# Recognition of an acyl-CoA carboxylase epsilon subunit by a helical minibinder

The target is the epsilon subunit of an acyl-CoA carboxylase from Micromonosporaceae. Its binding site is a short loop and the helical stretch that follows, where hydrophobic side chains lie among many acidic ones.

Target sequence: MGTTSPTKGSGFLSDEADPTPNELVAIEREMPLIEAEVALVDAEIRMLTAEGGPSALDWRRLRRAEARVLREAAALASRPSTFPRRSAA

Starting minibinder, 94 residues: SKERLREIVKKVAAAAAGLMLERIVGYYPEASYGRRARELLKKYDPEDEEKVKEAREIVEEAIREAKKAGPEGLLARAIRIYERVMRILRKLSQ

Co-folded model of the target and the binder:
Amino acid sequence: MGTTSPTKGSGFLSDEADPTPNELVAIEREMPLIEAEVALVDAEIRMLTAEGGPSALDWRRLRRAEARVLREAAALASRPSTFPRRSAA
Amino acid sequence: SKERLREIVKKVAAAAAGLMLERIVGYYPEASYGRRARELLKKYDPEDEEKVKEAREIVEEAIREAKKAGPEGLLARAIRIYERVMRILRKLSQ
């Protein structure tokens, strides 16, 4: 028994994949990066659709969105901080 | 707090779908899903669940067709973000 293959009978008893506590934590950690990436796509759309070409403000928003994505990606790649964060409560 | 996280992700997913519609109109205006995206964008409301559902159908069709035609540079990032958000939303919507 040198293999750790998945159970062959799982097709008959496919349990529902409820999110685990670890998956909830992982989702919460990833959401700031995802939000930054959405904002970057939004800034890119403004650049592409600006009549008369992008304004100086549009360029600044794009640069800031890019920097935010890089910052959030770096934070996600590092070890989790135990430093508490302020929340709505 | 799973419920609060789900509501946040639901709003992000609706926003991502709207941005995908804008991208689709910009890059594929003559495709059938591009014309539908343009029509939906005129009345898109991320708080209207029926419009969000329609947007997701259009976006997912466009993604399937775009992948058949090969990778897209600028569109590829938007697709990855959309698919990641939708995977998370699906996990939270048990």

The binder meets this site through helices 1 and 4. Each trial is compared with the parent, the best design up to that point. All structures and binding effects are computed estimates, and none has been tested by experiment.

## 1. I88W+Q94K

Binder Ile88 rests against target Ile27, while the binder's terminal Gln94 hydrogen-bonds to target Glu16 and the Ala17 backbone. With both replaced, predicted binding is reduced. No reliable bound pose emerges, so the cause is uncertain: tryptophan may fit poorly, or the terminal hydrogen bonds may be missed.

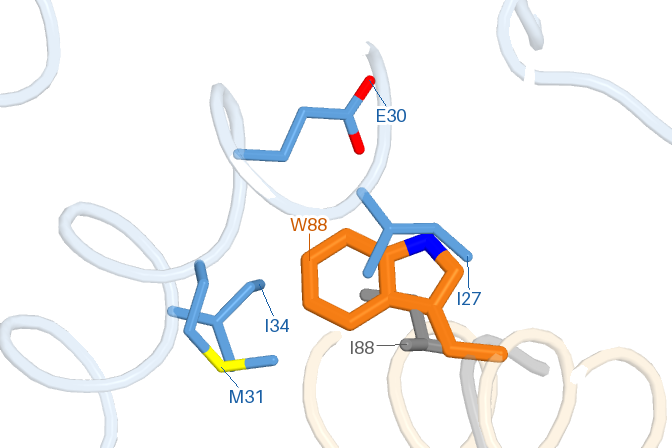
I88W, with the old side chain in gray, the new one in orange, and target Ile27, Glu30, Met31 and Ile34 in blue. The close-ups each come from a single predicted structure, whose polar contacts are dashed; the discussion ignores those that don't recur across predictions.

## 2. L19S+K91A

Binder Leu19 covers target Val38, Val41, Asp42 and Ile45, and binder Lys91 forms a salt bridge with target Glu23. The predicted effect is strongly negative. The variant cannot be placed confidently, but serine is probably too small and polar for this patch, and alanine has no charge to pair with glutamate.

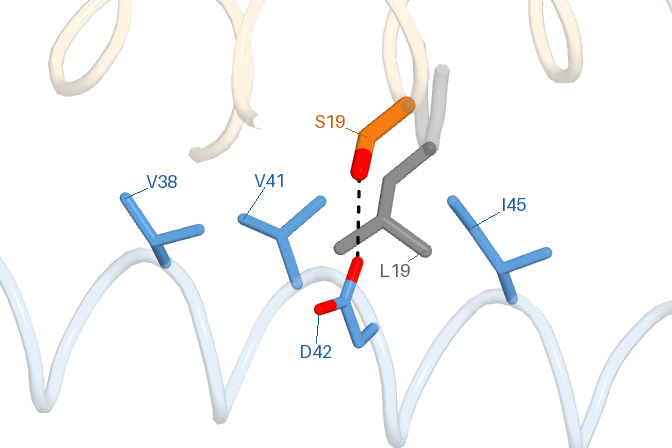
L19S beside target Val38, Val41, Asp42 and Ile45.

## 3. K91R+L92G

At the end of binder helix 4, Lys91 pairs with target Glu23 and Leu92 touches target Ile27. These substitutions are predicted to be very damaging, and the binding geometry becomes uncertain. Arginine conserves the charge, so suspicion falls on glycine, which removes a hydrophobic side chain and tends to loosen helices.

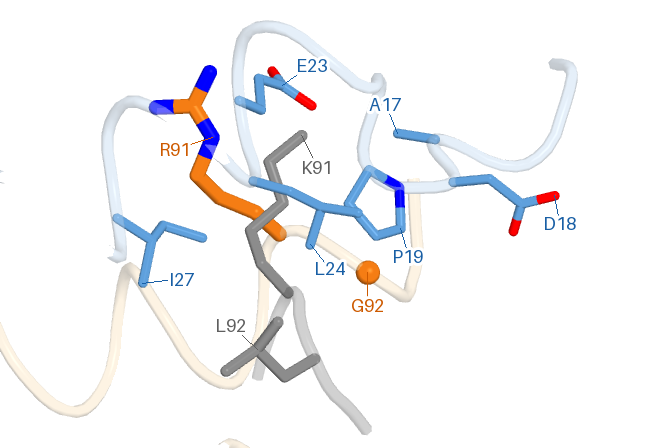
K91R+L92G laid onto the parent's pose, near target Pro19, Glu23, Leu24 and Ile27.

## 4. V9L+I81W

Binder Val9 contacts target Met31, and binder Ile81 lies against target Glu37. Predicted binding is greatly reduced when both are enlarged. Extra bulk on either helix could hold the partners apart, although there is no dependable pose to confirm this.

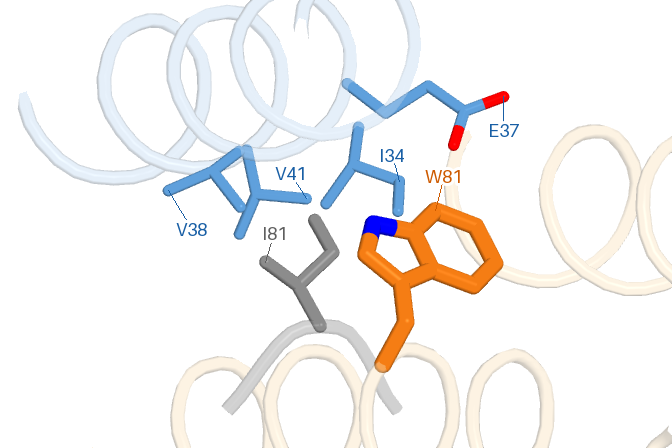
I81W facing target Ile34, Glu37, Val38 and Val41.

## 5. E22W+R84N

Binder Glu22 touches target Ile45, while binder Arg84 lies across target Ile34 and forms salt bridges with Glu30 and Glu37. The pair has a large negative predicted effect and leaves the complex poorly defined. Short, neutral asparagine cannot reproduce those bridges, which is a plausible cause, though the tryptophan may also contribute.

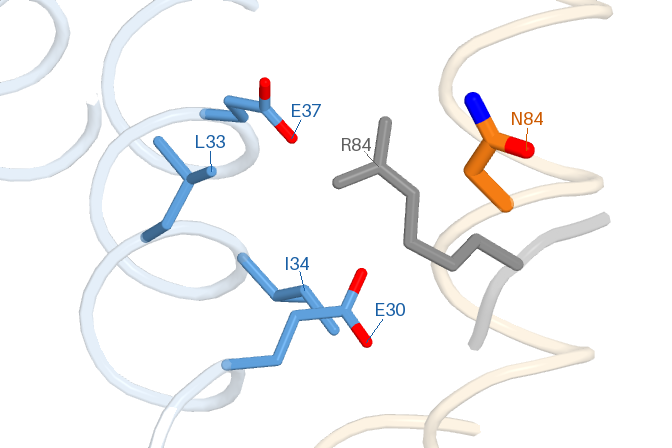
R84N superimposed on the parent's pose, with target Glu30, Leu33, Ile34 and Glu37.

## 6. I88V+L92A

Binder Ile88 and Leu92 both press against target Ile27. Shortening them together is predicted to be highly damaging. The new contacts cannot be assigned, but since both replacements are nonpolar, the result suggests that this patch needs reach as well as hydrophobicity.

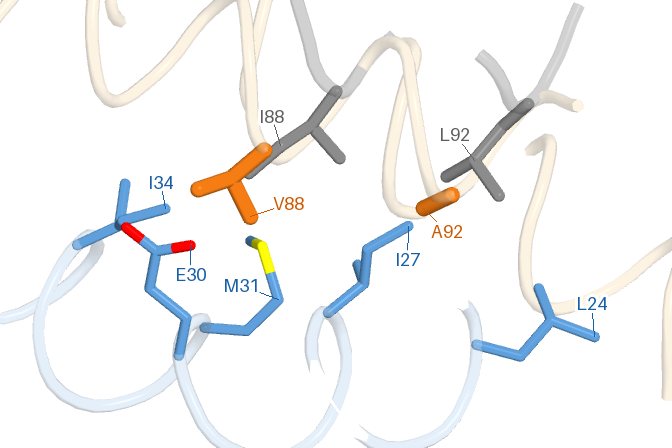
I88V+L92A laid onto the parent's pose, near target Leu24, Ile27, Glu30, Met31 and Ile34.

## 7. K2R+E22V

Binder Lys2 lies against target Pro19 and Leu24, and binder Glu22 meets target Ile45. Predicted binding is reduced, with no clear docking arrangement. Valine's low helix propensity or arginine's broader head group could be responsible, and the trial does not separate them.

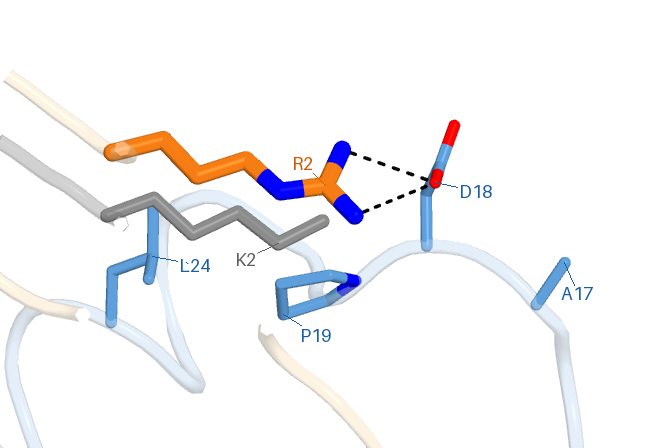
K2R next to target Ala17, Asp18, Pro19 and Leu24.

## 8. L19P+I88T

Binder Leu19 sits on the patch around target Val41, and binder Ile88 on target Ile27. The predicted effect is sharply negative, and no trustworthy pose results. Proline probably distorts helix 1, while threonine brings a hydroxyl group to a nonpolar contact.

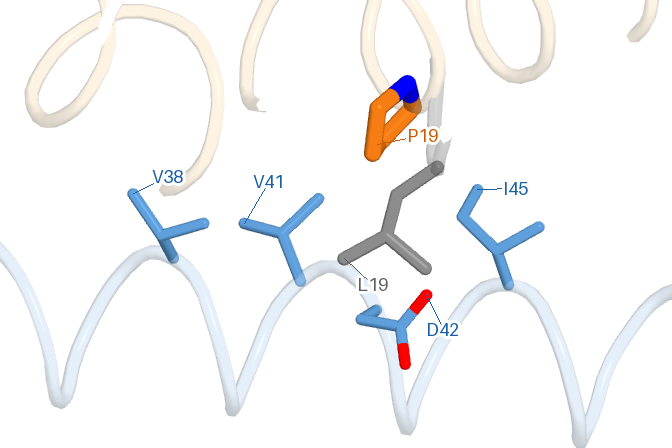
L19P opposite target Val38, Val41, Asp42 and Ile45.

## 9. L19M+V85F

Binder Leu19 spans the target surface from Val38 to Ile45, whereas binder Val85 only grazes target Ile34. Predicted binding is much reduced. No settled pose is available to explain why. Flexible methionine may be a poor match for leucine's branched shape, or phenylalanine may lack room.

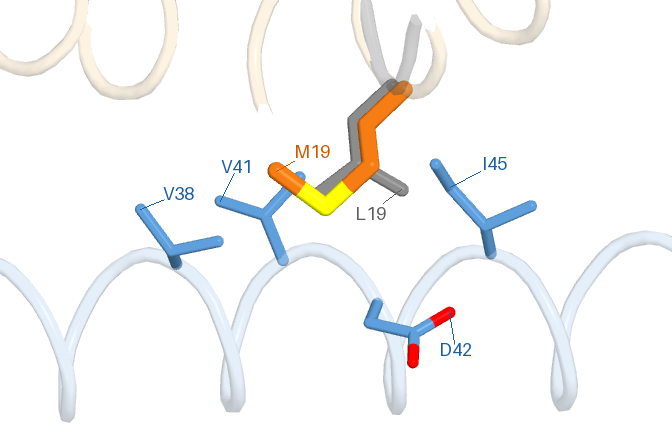
L19M superimposed on the parent's pose, with target Val38, Val41, Asp42 and Ile45.

## 10. I81H+L92W

On binder helix 4, Ile81 contacts target Glu37 and Leu92 contacts target Ile27. Introducing rings at both positions is predicted to be severely damaging. The placement is unreliable, but the result is consistent with a preference for aliphatic shapes at one or both positions.

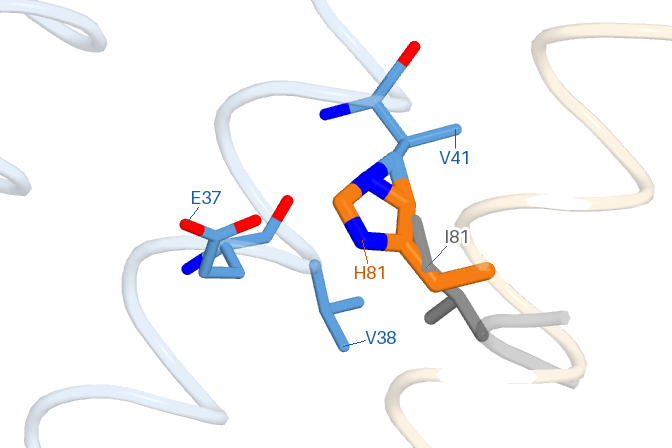
I81H alongside target Glu37, Val38 and Val41.

## 11. L5F+I88Y

Binder Leu5 touches target Ile27 and Glu28, and binder Ile88 reaches the same Ile27 from helix 4. The predicted effect is negative, and the contacts are left unresolved. Aromatic rings converging on one target residue may crowd it.

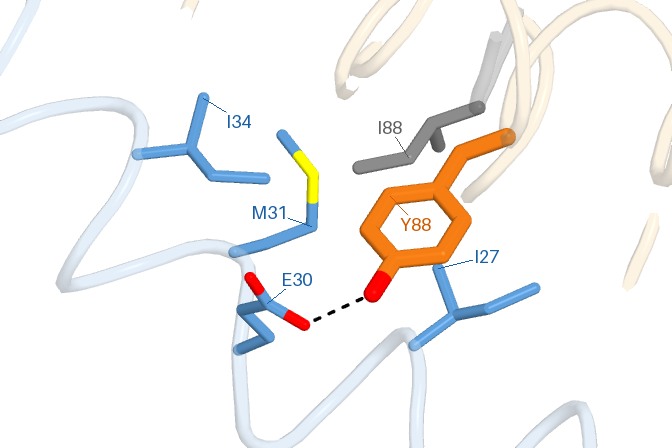
I88Y near target Ile27, Glu30, Met31 and Ile34.

## 12. L5F+L92V

Binder Leu5 and Leu92 share target Ile27, and here one grows while the other shrinks. Predicted binding is reduced, so the starting design remains the parent. No convincing pose is obtained. As in the other trials around target Ile27, the original leucines and isoleucine appear to fit better than their replacements.

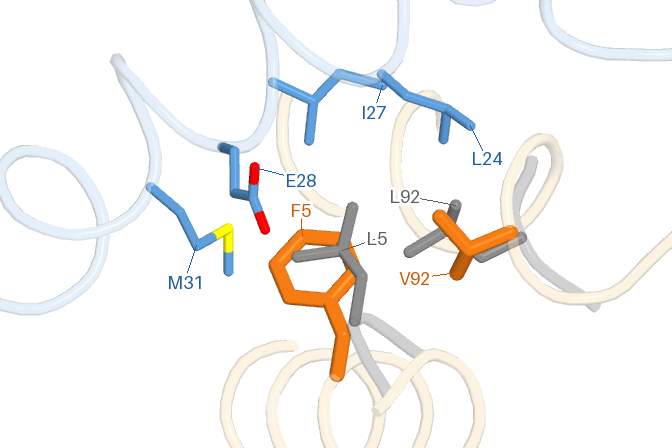
L5F+L92V with target Leu24, Ile27, Glu28 and Met31.

## 13. A15R+G26Y

Ala15 and Gly26, both in binder helix 1, make no steady contact with the target. Predicted binding is greatly improved, and this variant becomes the parent.

Binder Arg15 now lies on target Val38 and forms a salt bridge with Asp42, while binder Tyr26 reaches target Leu48. Nearby, binder Arg23 gains a hydrogen bond to the target Val41 backbone, and binder Leu19 loses contact with target Val38. The benefit probably comes from extending the interface through previously unused positions, and replacing glycine may also steady the helix. Neither substitution can be credited alone.

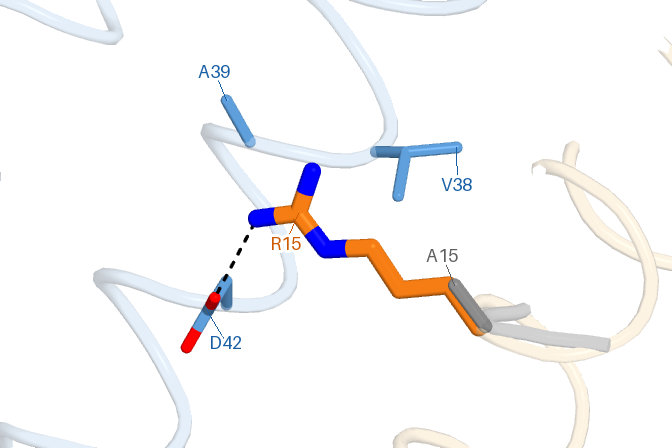
A15R facing target Val38, Ala39 and Asp42.

## 14. I8R+R23L

Binder Ile8 only brushes target Glu35. Binder Arg23 forms a salt bridge with target Glu44, touches Ile45 and hydrogen-bonds to the Val41 backbone. The exchange is predicted to be advantageous, and both substitutions are carried forward.

Binder Arg8 rests on target Met31 and pairs with Glu35. Binder Leu23 gives up the polar interactions but keeps target Ile45, and binder Leu74 gains contact with target Val41. The new interactions seem to outweigh those lost, perhaps because binder Arg77 still pairs with target Glu44.

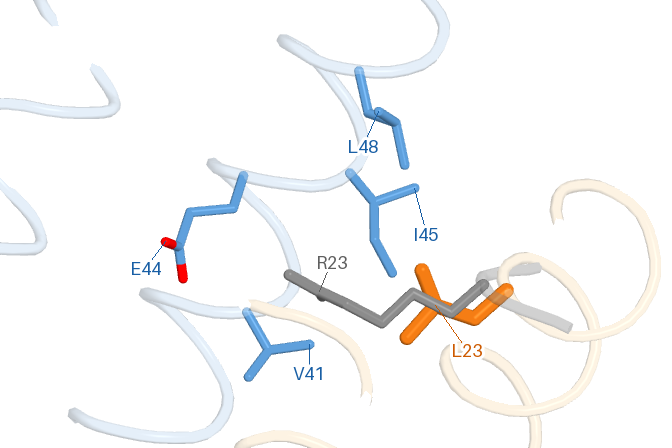
R23L beside target Val41, Glu44, Ile45 and Leu48.

## 15. K2Q+Y26F

In this parent, binder Lys2 forms a salt bridge with target Asp18 and touches Pro19 and Leu24, while binder Tyr26 meets target Leu48. Predicted binding is essentially unchanged, and the parent is retained. Binder Gln2 and Phe26 preserve the packing, which suggests that neither the peripheral salt bridge nor the tyrosine hydroxyl contributes much.

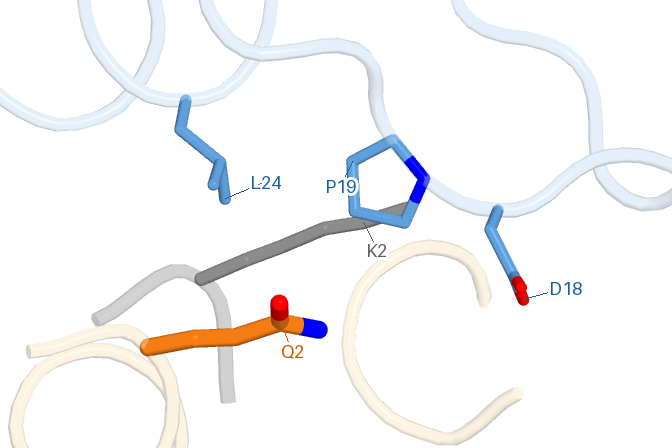
K2Q next to target Asp18, Pro19 and Leu24.

## 16. L23Y+Q94Y

Binder Leu23 contacts target Ile45, and binder Gln94 now only skims target Glu16, Ala17 and Asp18. The tyrosines are predicted to be tolerated without clear benefit, so neither is kept.

Binder Tyr23 packs against target Val41 and Ile45 and hydrogen-bonds to their backbones, while binder Tyr94 lies on target Glu16 and Ala17. Binder Arg77 adds packing with target Leu40 and Glu44, and binder Leu74 trades target Val41 for Leu48. However, binder Val12 and Leu19 lose target Met31 and Ile45, respectively, so gains and losses may cancel.

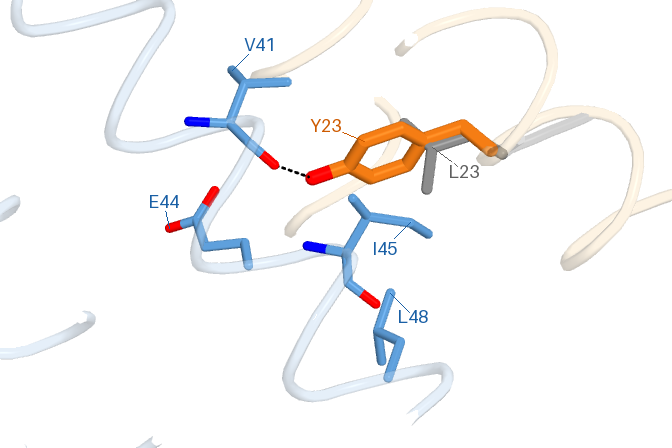
L23Y beside target Val41, Glu44, Ile45 and Leu48.

## What the target wants from a binder

The best design comes from trial 14 and carries I8R+A15R+R23L+G26Y. Its interface is modeled with confidence, and its predicted binding is greatly improved over the start.

Final sequence: SKERLRERVKKVAARAAGLMLELIVYYYPEASYGRRARELLKKYDPEDEEKVKEAREIVEEAIREAKKAGPEGLLARAIRIYERVMRILRKLSQ

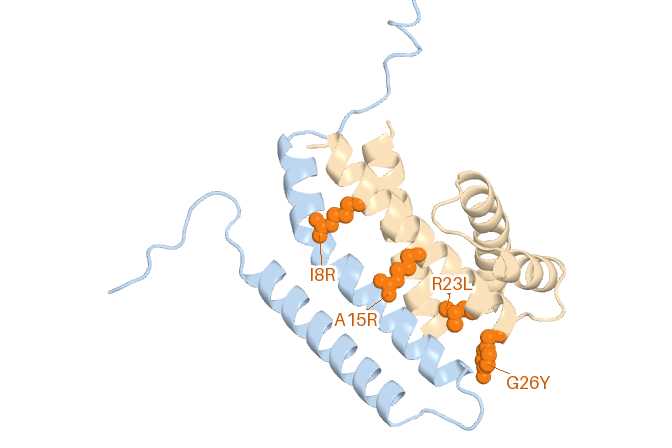
The final complex, with the target in pale blue, the binder in pale orange, and side chains that differ from the start as orange spheres.

The predictions favor an aliphatic strip matched to the target's hydrophobic side chains. Binder Leu5, Ile88 and Leu92 surround target Ile27, binder Val9 and Val12 meet target Met31, and binder Leu19 covers target Val41 and Ile45. Binder Ile81 lies against target Glu37. Further along, binder position 23 accepts leucine or tyrosine, and position 26 can present either tyrosine or phenylalanine to target Leu48.

Beside this strip, the predictions favor long, positively charged side chains. Binder Arg8 and Arg15 pair with target Glu35 and Asp42, and binder Arg84 with target Glu30 and Glu37, each arginine also lying on a hydrophobic neighbor. Binder Arg77 and Lys91 add salt bridges to target Glu44 and Glu23. The loop contacts of binder positions 2 and 94 appear less demanding.

The predictions disfavor variants that shrink the aliphatic strip, put rings or polar groups into its core, place glycine or proline in the contacting helices, or remove binder Arg84. Because every trial paired its substitutions, these preferences for individual positions remain inferences.